# Mutating a minibinder against a cyanobacterial LOR/SDH domain protein

The target is the LOR/SDH bifunctional enzyme conserved domain-containing protein from unclassified Cyanobacteriota, possibly a single domain of it.

Target sequence: MSDAVTTTDSSSTIHAMTVRLSGHLIDSLTLTKVIDLILKAGGSYELNKLEVARDKNDISVAILTVTAASPDALTALADQLKPYGAEHLKHSPYQTARCQQDGQLPDEVFIYPLAETQVKGPAGWVKISNSQCPLVLKVLECGPDEAVVLIPVSQVRCGDLLIVGKPGIKLF

Starting binder: GEDDEDDVLRIFLRFFIRILRLEKRNGDRDEADELLEKLKKILKAYKGKSPRFARRIRIALKIFSQVFKNNGLEFDLQ

This is the structural model for those sequences.
């Protein structure tokens, strides 16, 4: 069971984003400063990739997965990382929150527009099934057999796992 | 000052990158060993000087330990 998201976040919920840093990461000390800031804010990180430039431009790319204890903490970190040129999203998995009461949406729940949308799961992009508006994205399964469906807000029930924020959402 | 510490940290990081490139390319082993000794001297000279610098050096060591491990290499400056 990979779904550990709980209500009110009694510390069992993991919120993560993937950020991409590019530029003179070594000489500007940006990578070191970014990691220091993450750790001082109580978060954690995984360095997924570091590609150091071969030429004298010294342009490097780093990909980090940043983990925080709550959606609010993750959002605060994202804001603090912006001055360092952090681009979060494109390859970040989606994030979730549990519905606390029937019909009540979590803060920052993603509201589906009419445009075509796919979401990025751990196993790749997932095509959305069954659309109605106004709709939210509900996760039915996590992991390699994950399924995500659109449901009307009126059908949201307590305990539903809903996609929040911007990470892992691509509109076509 | 902090500018001096940042300059030393840049040198430290450049030596790490150079060692990584030498190891990945089966490069000059004597050069890699010489750079490693320079890194140890830097660490020894700055150990216990500034909490900020010590924290930043520890972060750099973790970064390169992870990068070396991901490339099938072992790196230990303890």
């Amino acid at each position: 069971m990979s779904d550990a998201v709980t209500t009110t976040d009694s510390s069992s919920t993991i919120h993560a984003m993937t950020v991409r840093l590019s530029g003179h990461l070594i000489d500007s000390l940006t990578l070191t400063k970014v990691i220091d800031l993450i750790l001082k804010a109580g978060g954690s990180y995984e360095l997924n990739k570091l590609e150091v430039a071969r030429d004298k431009n010294d342009i490097s790319v780093a990909i980090l997965t940043v983990t925080a204890a709550s959606p609010d903490a993750l959002t605060a970190l994202a804001d603090q990382l912006k001055p360092y040129g952090a681009e979060h999203l494109k390859h970040s998995p989606y994030q979730t929150a549990r519905c606390q009461q029937d019909g009540q949406l979590p803060d920052e729940v993603f509201i589906y527009p009419l445009a075509e949308t796919q979401v990025k799961g751990p196993a790749g992009w997932v095509k959305i099934s069954n659309s109605q508006c106004p709709l939210v994205l509900k996760v039915l399964e996590c992991g390699p057999d994950e399924a995500v469906v659109l449901i009307p807000v009126s059908q949201v029930r307590c305990g539903d796992l809903l996609i929040v924020g911007k990470p892992g959402i691509k509109l076509f | 000052g902090e500018d001096d510490e940042d300059d030393v940290l840049r040198i430290f990081l450049r030596f790490f990158i150079r060692i990584l490139r030498l190891e990945k390319r089966n490069g000059d082993r004597d050069e890699a060993d010489e750079l490693l000794e320079k890194l140890k001297k830097i660490l020894k000279a700055y150990k216990g000087k500034s909490p900020r610098f010590a924290r930043r050096i520890r972060i750099a060591l973790k970064i390169f330990s992870q990068v070396f491990k991901n490339n099938g290499l072992e790196f230990d400056l303890q």

Every structure and binding effect here is a computed prediction, and nothing has been measured.

## R14E/R56E

Suppose we introduce R14E/R56E. What happens to binding?

Result: Predicted binding falls sharply. In the parent sequence, Arg14 in helix 1 and Arg56 in helix 3 form salt bridges with the target's Asp27 and Asp36, respectively. The variant cannot be placed reliably, plausibly because glutamates repel those aspartates.

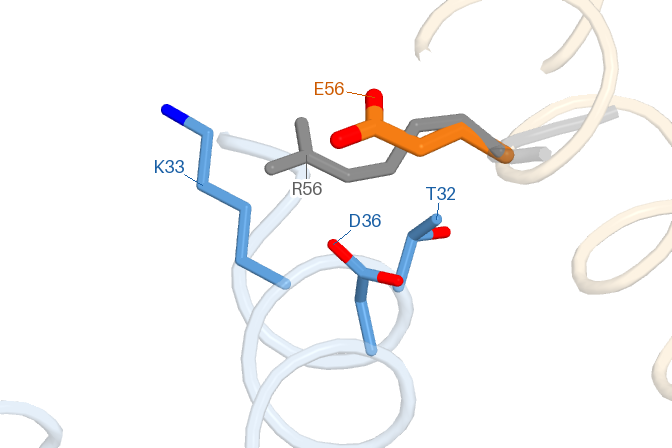
R56E beside target Thr32, Lys33 and Asp36, with the old side chain gray, the new one orange and target residues blue. Each close-up shows one of several predicted models, with close polar atoms joined by dashes; the text counts only contacts that most of the models share.

## R21Y/R25E

Would R21Y/R25E strengthen the binder's grip?

Result: Yes, the predicted grip is far stronger. In helix 1, Arg21 hydrogen-bonds to the backbone of target Ala53, while Arg25 has no steady partner. Tyr21 instead bonds to the Val52 backbone and lies against Ala53 and Arg54, and Glu25 forms a salt bridge with Arg54. A ring and an acid seem to suit this positively charged loop. The variant becomes the parent sequence.

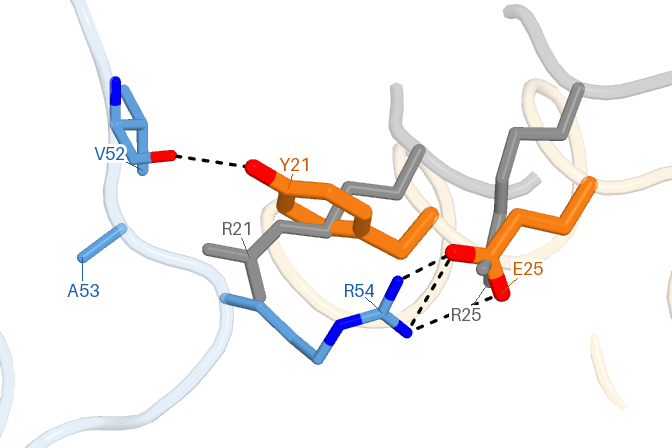
R21Y/R25E beside target Val52, Ala53 and Arg54.

## E25K/K62E

How does E25K/K62E rate as a modification?

Result: Harmful, by prediction. Lys25 gives up the salt bridge to target Arg54. In helix 3, Glu62 rests against target Tyr45, which Lys62 only grazes, but binder Gln66 loses its packing with target Leu47. The missing charge pair may outweigh the added contact.

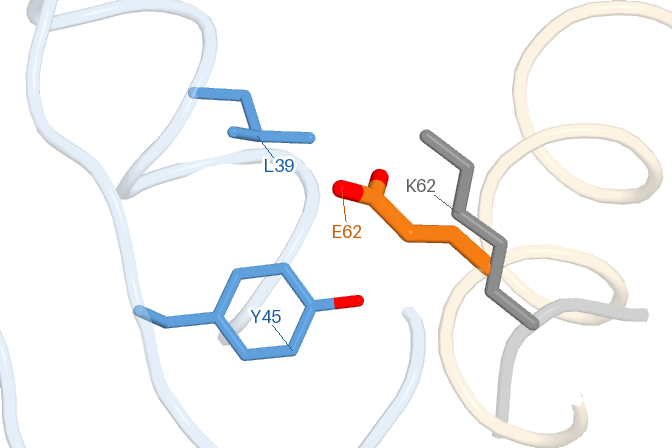
K62E beside target Leu39 and Tyr45.

## I59V/K62R

What happens to binding with I59V/K62R?

Result: Predicted binding decreases. Ile59 in helix 3 meets Thr32, Ile35, Asp36 and Leu39 on the target's helix, whereas valine reaches only Thr32 and Ile35. Arg62 settles against target Tyr45, but binder Tyr21 slips off target Ala53. Valine probably underfills its site.

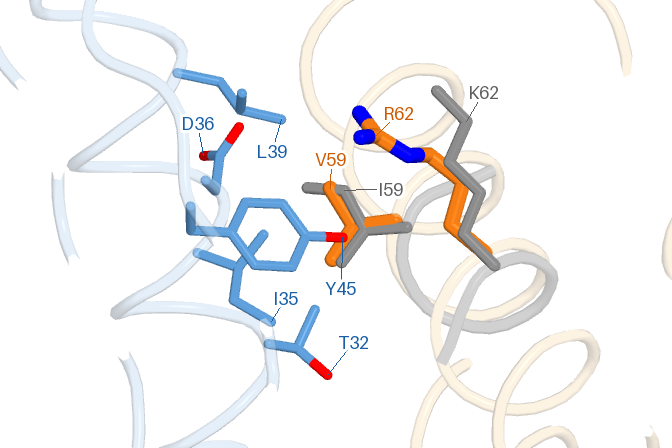
I59V/K62R beside target Thr32, Ile35, Asp36, Leu39 and Tyr45.

## I17P/Y21W

Would I17P/Y21W tighten the hold on the target?

Result: No, the modelled hold is far weaker. Pro17 keeps target Val52 but loses Ile26, as does binder Leu13. Trp21 retains only target Arg54, without tyrosine's backbone hydrogen bond. Proline may also distort helix 1.

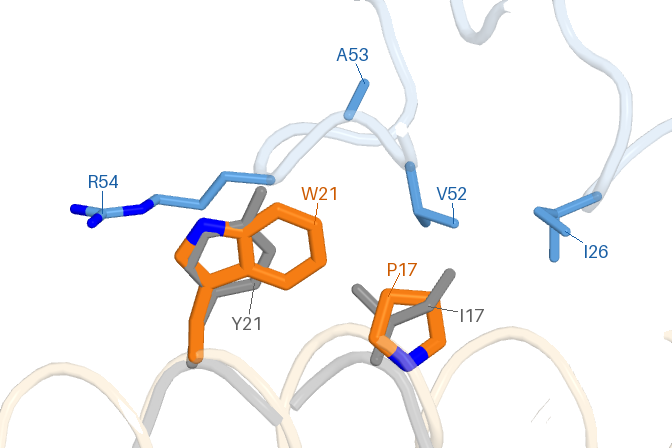
I17P/Y21W beside target Ile26, Val52, Ala53 and Arg54.

## D6A/E25I

How should we rate D6A/E25I?

Result: Very harmful, in the prediction. Asp6, early in helix 1, lies against target Leu29, and Glu25 pairs with target Arg54. No dependable binding position emerges for the variant. Removing acids from near both ends of the helix may loosen its anchoring.

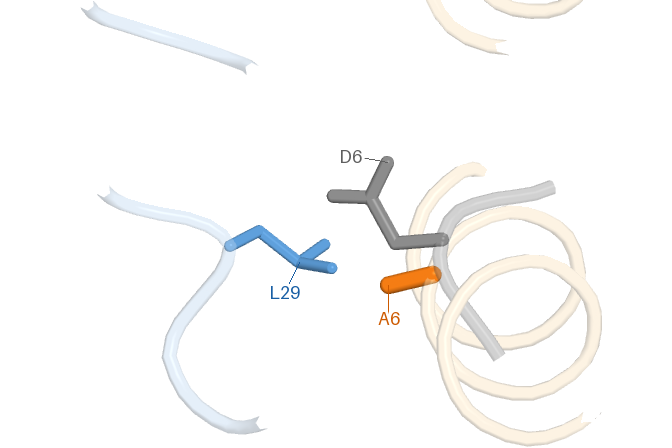
D6A beside target Leu29.

## L13E/Q66M

Suppose we make L13E/Q66M. How does binding respond?

Result: Predicted binding drops steeply. Glu13 still touches target Ile26, but puts a charge where leucine offers a nonpolar surface. Met66 stays against target Leu47 without glutamine's hydrogen bond to that strand's backbone. Both chemical mismatches could contribute.

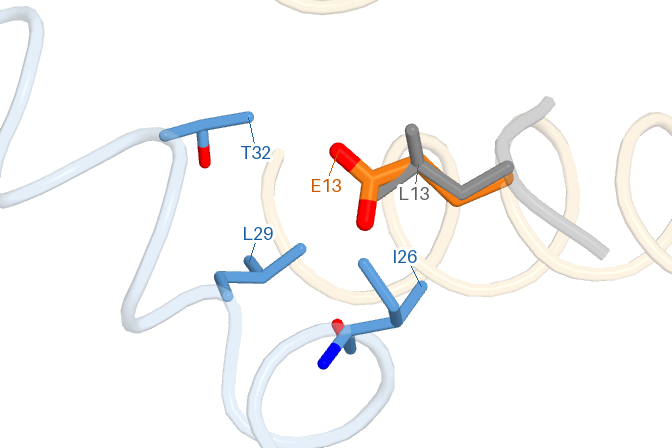
L13E beside target Ile26, Leu29 and Thr32.

## E25M/R56P

Would E25M/R56P strengthen the grip?

Result: No, it greatly weakens the predicted grip, and the binder's placement becomes uncertain. Neither new residue can form the parent's salt bridges, Glu25 with target Arg54 and Arg56 with target Asp36. Proline may disrupt helix 3 as well.

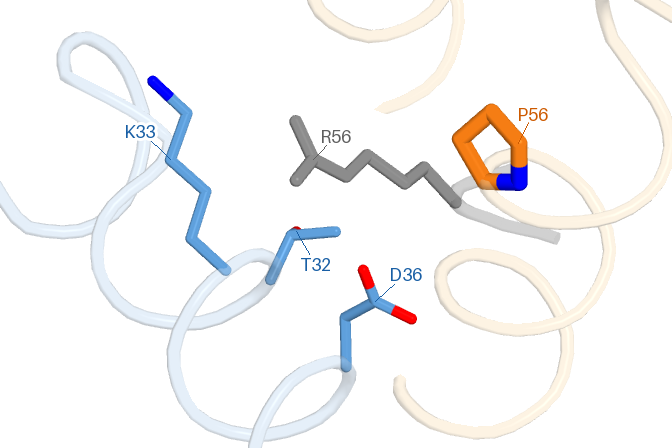
R56P beside target Thr32, Lys33 and Asp36.

## I17V/R56Y

How does I17V/R56Y rate?

Result: Beneficial, by prediction. Val17 keeps target Val52 and exchanges Ile26 for Arg54. Tyr56 gives up arginine's salt bridge but spreads across target Thr32, Lys33 and Asp36, while binder Arg55 still pairs with Asp36. Broad ring contact may compensate for the lost charge, even with binder Arg52 now near target Lys33, though neither mutation is tested alone. This variant becomes the parent sequence.

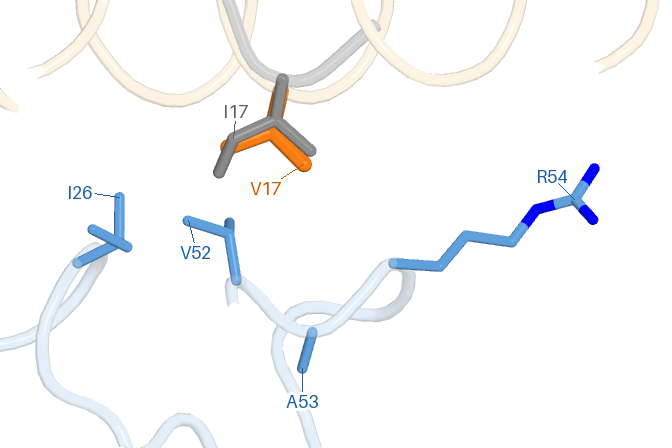
I17V beside target Ile26, Val52, Ala53 and Arg54.

## V17S/E25P

What does V17S/E25P do to binding?

Result: Predicted binding decreases greatly. Ser17 only brushes target Val52 and loses Arg54, while Pro25 abandons the salt bridge to that arginine. Small, polar serine probably cannot replace valine's nonpolar bulk, leaving the target loop poorly held.

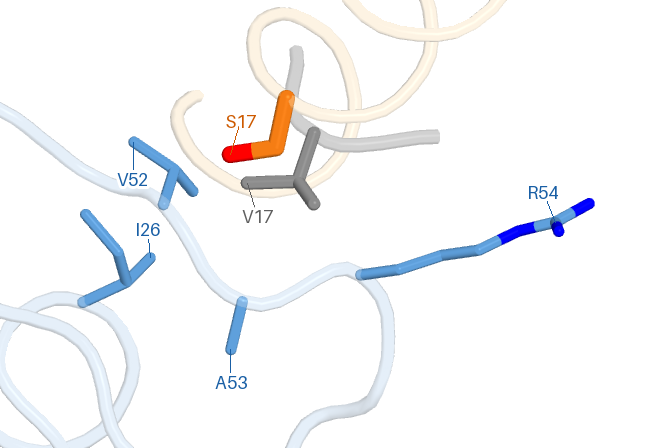
V17S beside target Ile26, Val52, Ala53 and Arg54.

## Y56N/I59Y

Would Y56N/I59Y give a firmer grip?

Result: No, the predicted grip is much weaker, with no trustworthy bound arrangement. In the parent, Tyr56 and Ile59 together cover the target helix from Thr32 to Leu39. Asparagine may cover too little, and tyrosine may crowd the space that isoleucine fills.

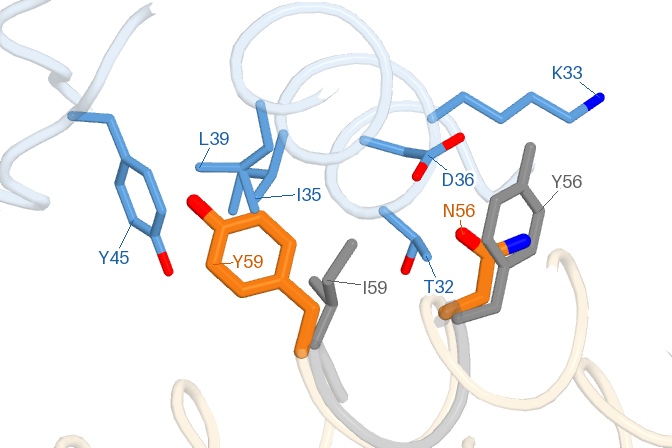
Y56N/I59Y laid onto the parent's pose, beside target Thr32, Lys33, Ile35, Asp36, Leu39 and Tyr45.

## R14Y/Y21Q

How would we rate R14Y/Y21Q?

Result: Strongly harmful, as modelled. Tyr14 touches target Ile26 but reduces the Asp27 salt bridge to a hydrogen bond. Gln21 loses the bond to the target's Val52 backbone and only skims Ala53 and Arg54, and binder Val17 also leaves Arg54. Both the charge and the ring may be missed.

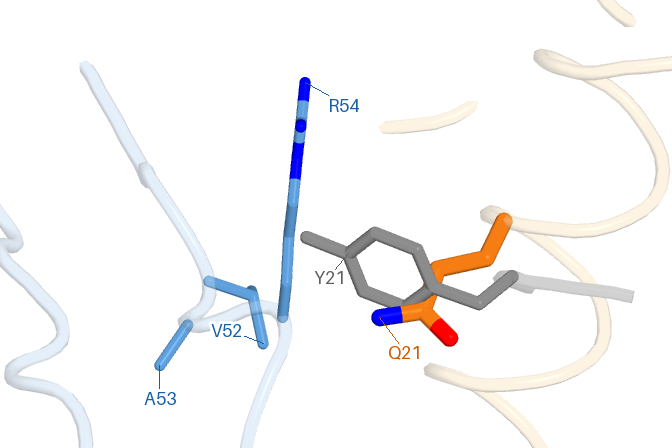
Y21Q beside target Val52, Ala53 and Arg54.

## L9I/Y56K

Suppose we introduce L9I/Y56K. What happens?

Result: Predicted binding falls a long way. Ile9 in helix 1 meets target Leu29, as leucine does. Lys56 keeps only target Thr32, losing Lys33 and Asp36, and binder Gln66 loses its packing with target Leu47. Flexible lysine seems a poor substitute for the ring, though an effect of Ile9 cannot be excluded.

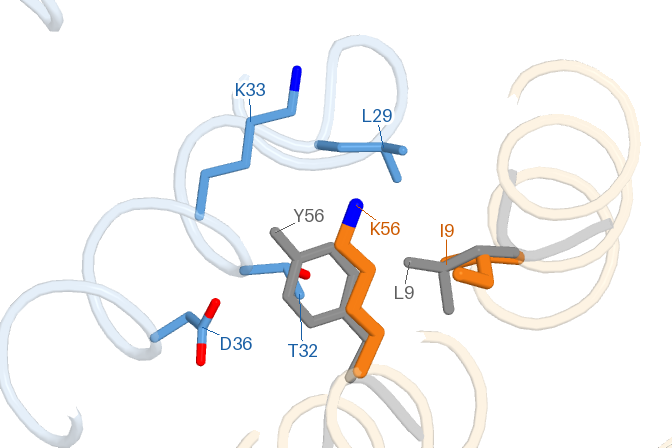
L9I/Y56K beside target Leu29, Thr32, Lys33 and Asp36.

## R10H/I63M

Would R10H/I63M improve the hold?

Result: No, the predicted hold weakens. His10 in helix 1 preserves the hydrogen bond to the target's Asp27 backbone but, unlike arginine, misses Leu29. Met63 in helix 3 keeps target Leu31 and trades Ile35 for Leu50. Either change in packing could be responsible.

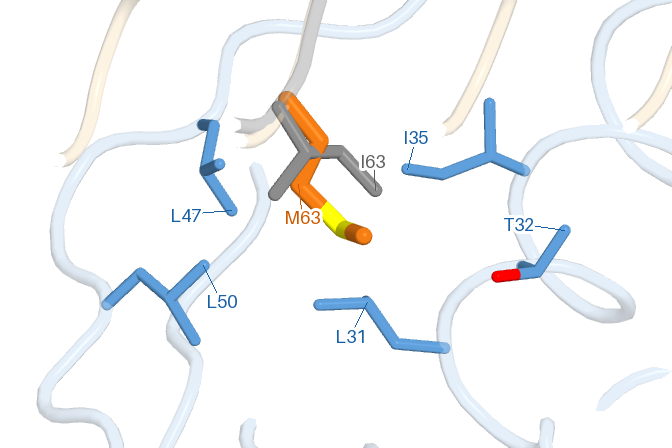
I63M beside target Leu31, Thr32, Ile35, Leu47 and Leu50.

## Y56N/Q66M

How does Y56N/Q66M rate?

Result: Harmful, by prediction. Asn56 touches only target Thr32, and Met66 again lacks the hydrogen bond to the target's Leu47 backbone. The loss is milder than with Y56N/I59Y, which suggests that Tyr59 adds to the damage in that variant.

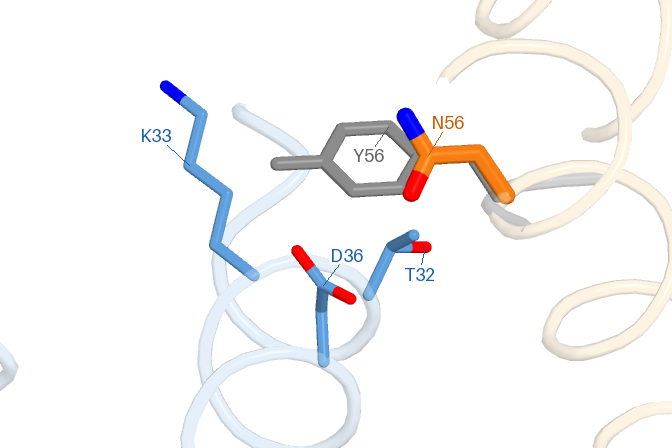
Y56N beside target Thr32, Lys33 and Asp36.

## R14Q/I63L

What happens to binding with R14Q/I63L?

Result: Predicted binding decreases. Gln14 avoids arginine's like-charge approach to target Lys56, but offers Asp27 a hydrogen bond in place of a salt bridge. Leu63 meets target Leu31 and Ile35, as isoleucine does. The lost charge pair is the more visible explanation.

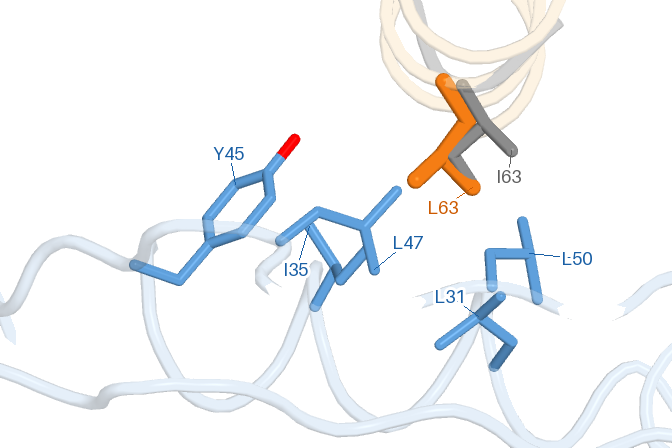
I63L beside target Leu31, Ile35, Tyr45, Leu47 and Leu50.

## R14Q/R55A

Would R14Q/R55A strengthen the grip?

Result: No, the predicted grip weakens. Gln14 again only hydrogen-bonds to target Asp27, and Ala55 in helix 3 scarcely reaches Asp36, arginine's salt-bridge partner. Relieving repulsion from target Lys56 and Lys40 apparently does not repay the lost attraction.

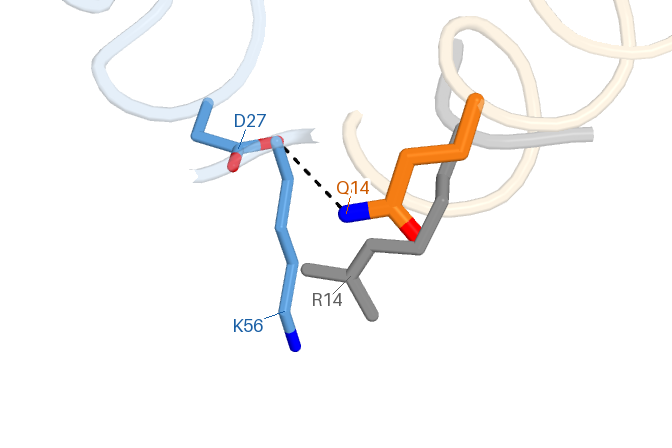
R14Q beside target Asp27 and Lys56.

## What this target wants from a binder

The best design carries I17V/R21Y/R25E/R56Y. It is predicted to bind far better than the starting binder, with a confidently modelled interface.

Final binder: GEDDEDDVLRIFLRFFVRILYLEKENGDRDEADELLEKLKKILKAYKGKSPRFARYIRIALKIFSQVFKNNGLEFDLQ

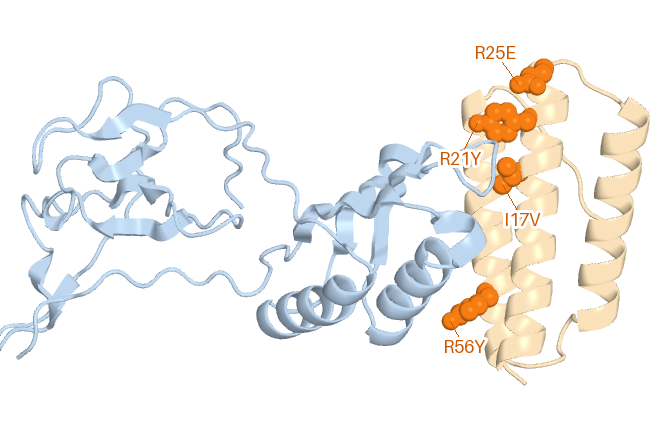
The final complex, with the target pale blue, the binder pale orange and side chains that differ from the start as orange spheres.

Because mutations come in pairs, the preferences at single positions are inferences. Along helix 1, the predictions favor nonpolar Leu9, Leu13 and Val17 against target Leu29, Ile26 and Val52, respectively. They favor Asp6 by target Leu29 and Lys33, long, basic Arg10 and Arg14 at Asp27, and Tyr21 with acidic Glu25 at the target's Val52 to Arg54 loop.

Along helix 3, they favor Arg55 to pair with target Asp36 and a tyrosine ring at 56 across Thr32, Lys33 and Asp36. Ile59 and Ile63 cover the target's nonpolar Leu31, Ile35 and Leu39, while polar Gln66 bonds to the Leu47 backbone. Val67, never mutated, rests against target Leu50.

The predictions argue against prolines in these helices, charged or small polar residues at 13 and 17, and resizing Ile59. They also disfavor replacing either tyrosine with the alternatives tried, or giving up the salt bridges at 14, 25 and 55.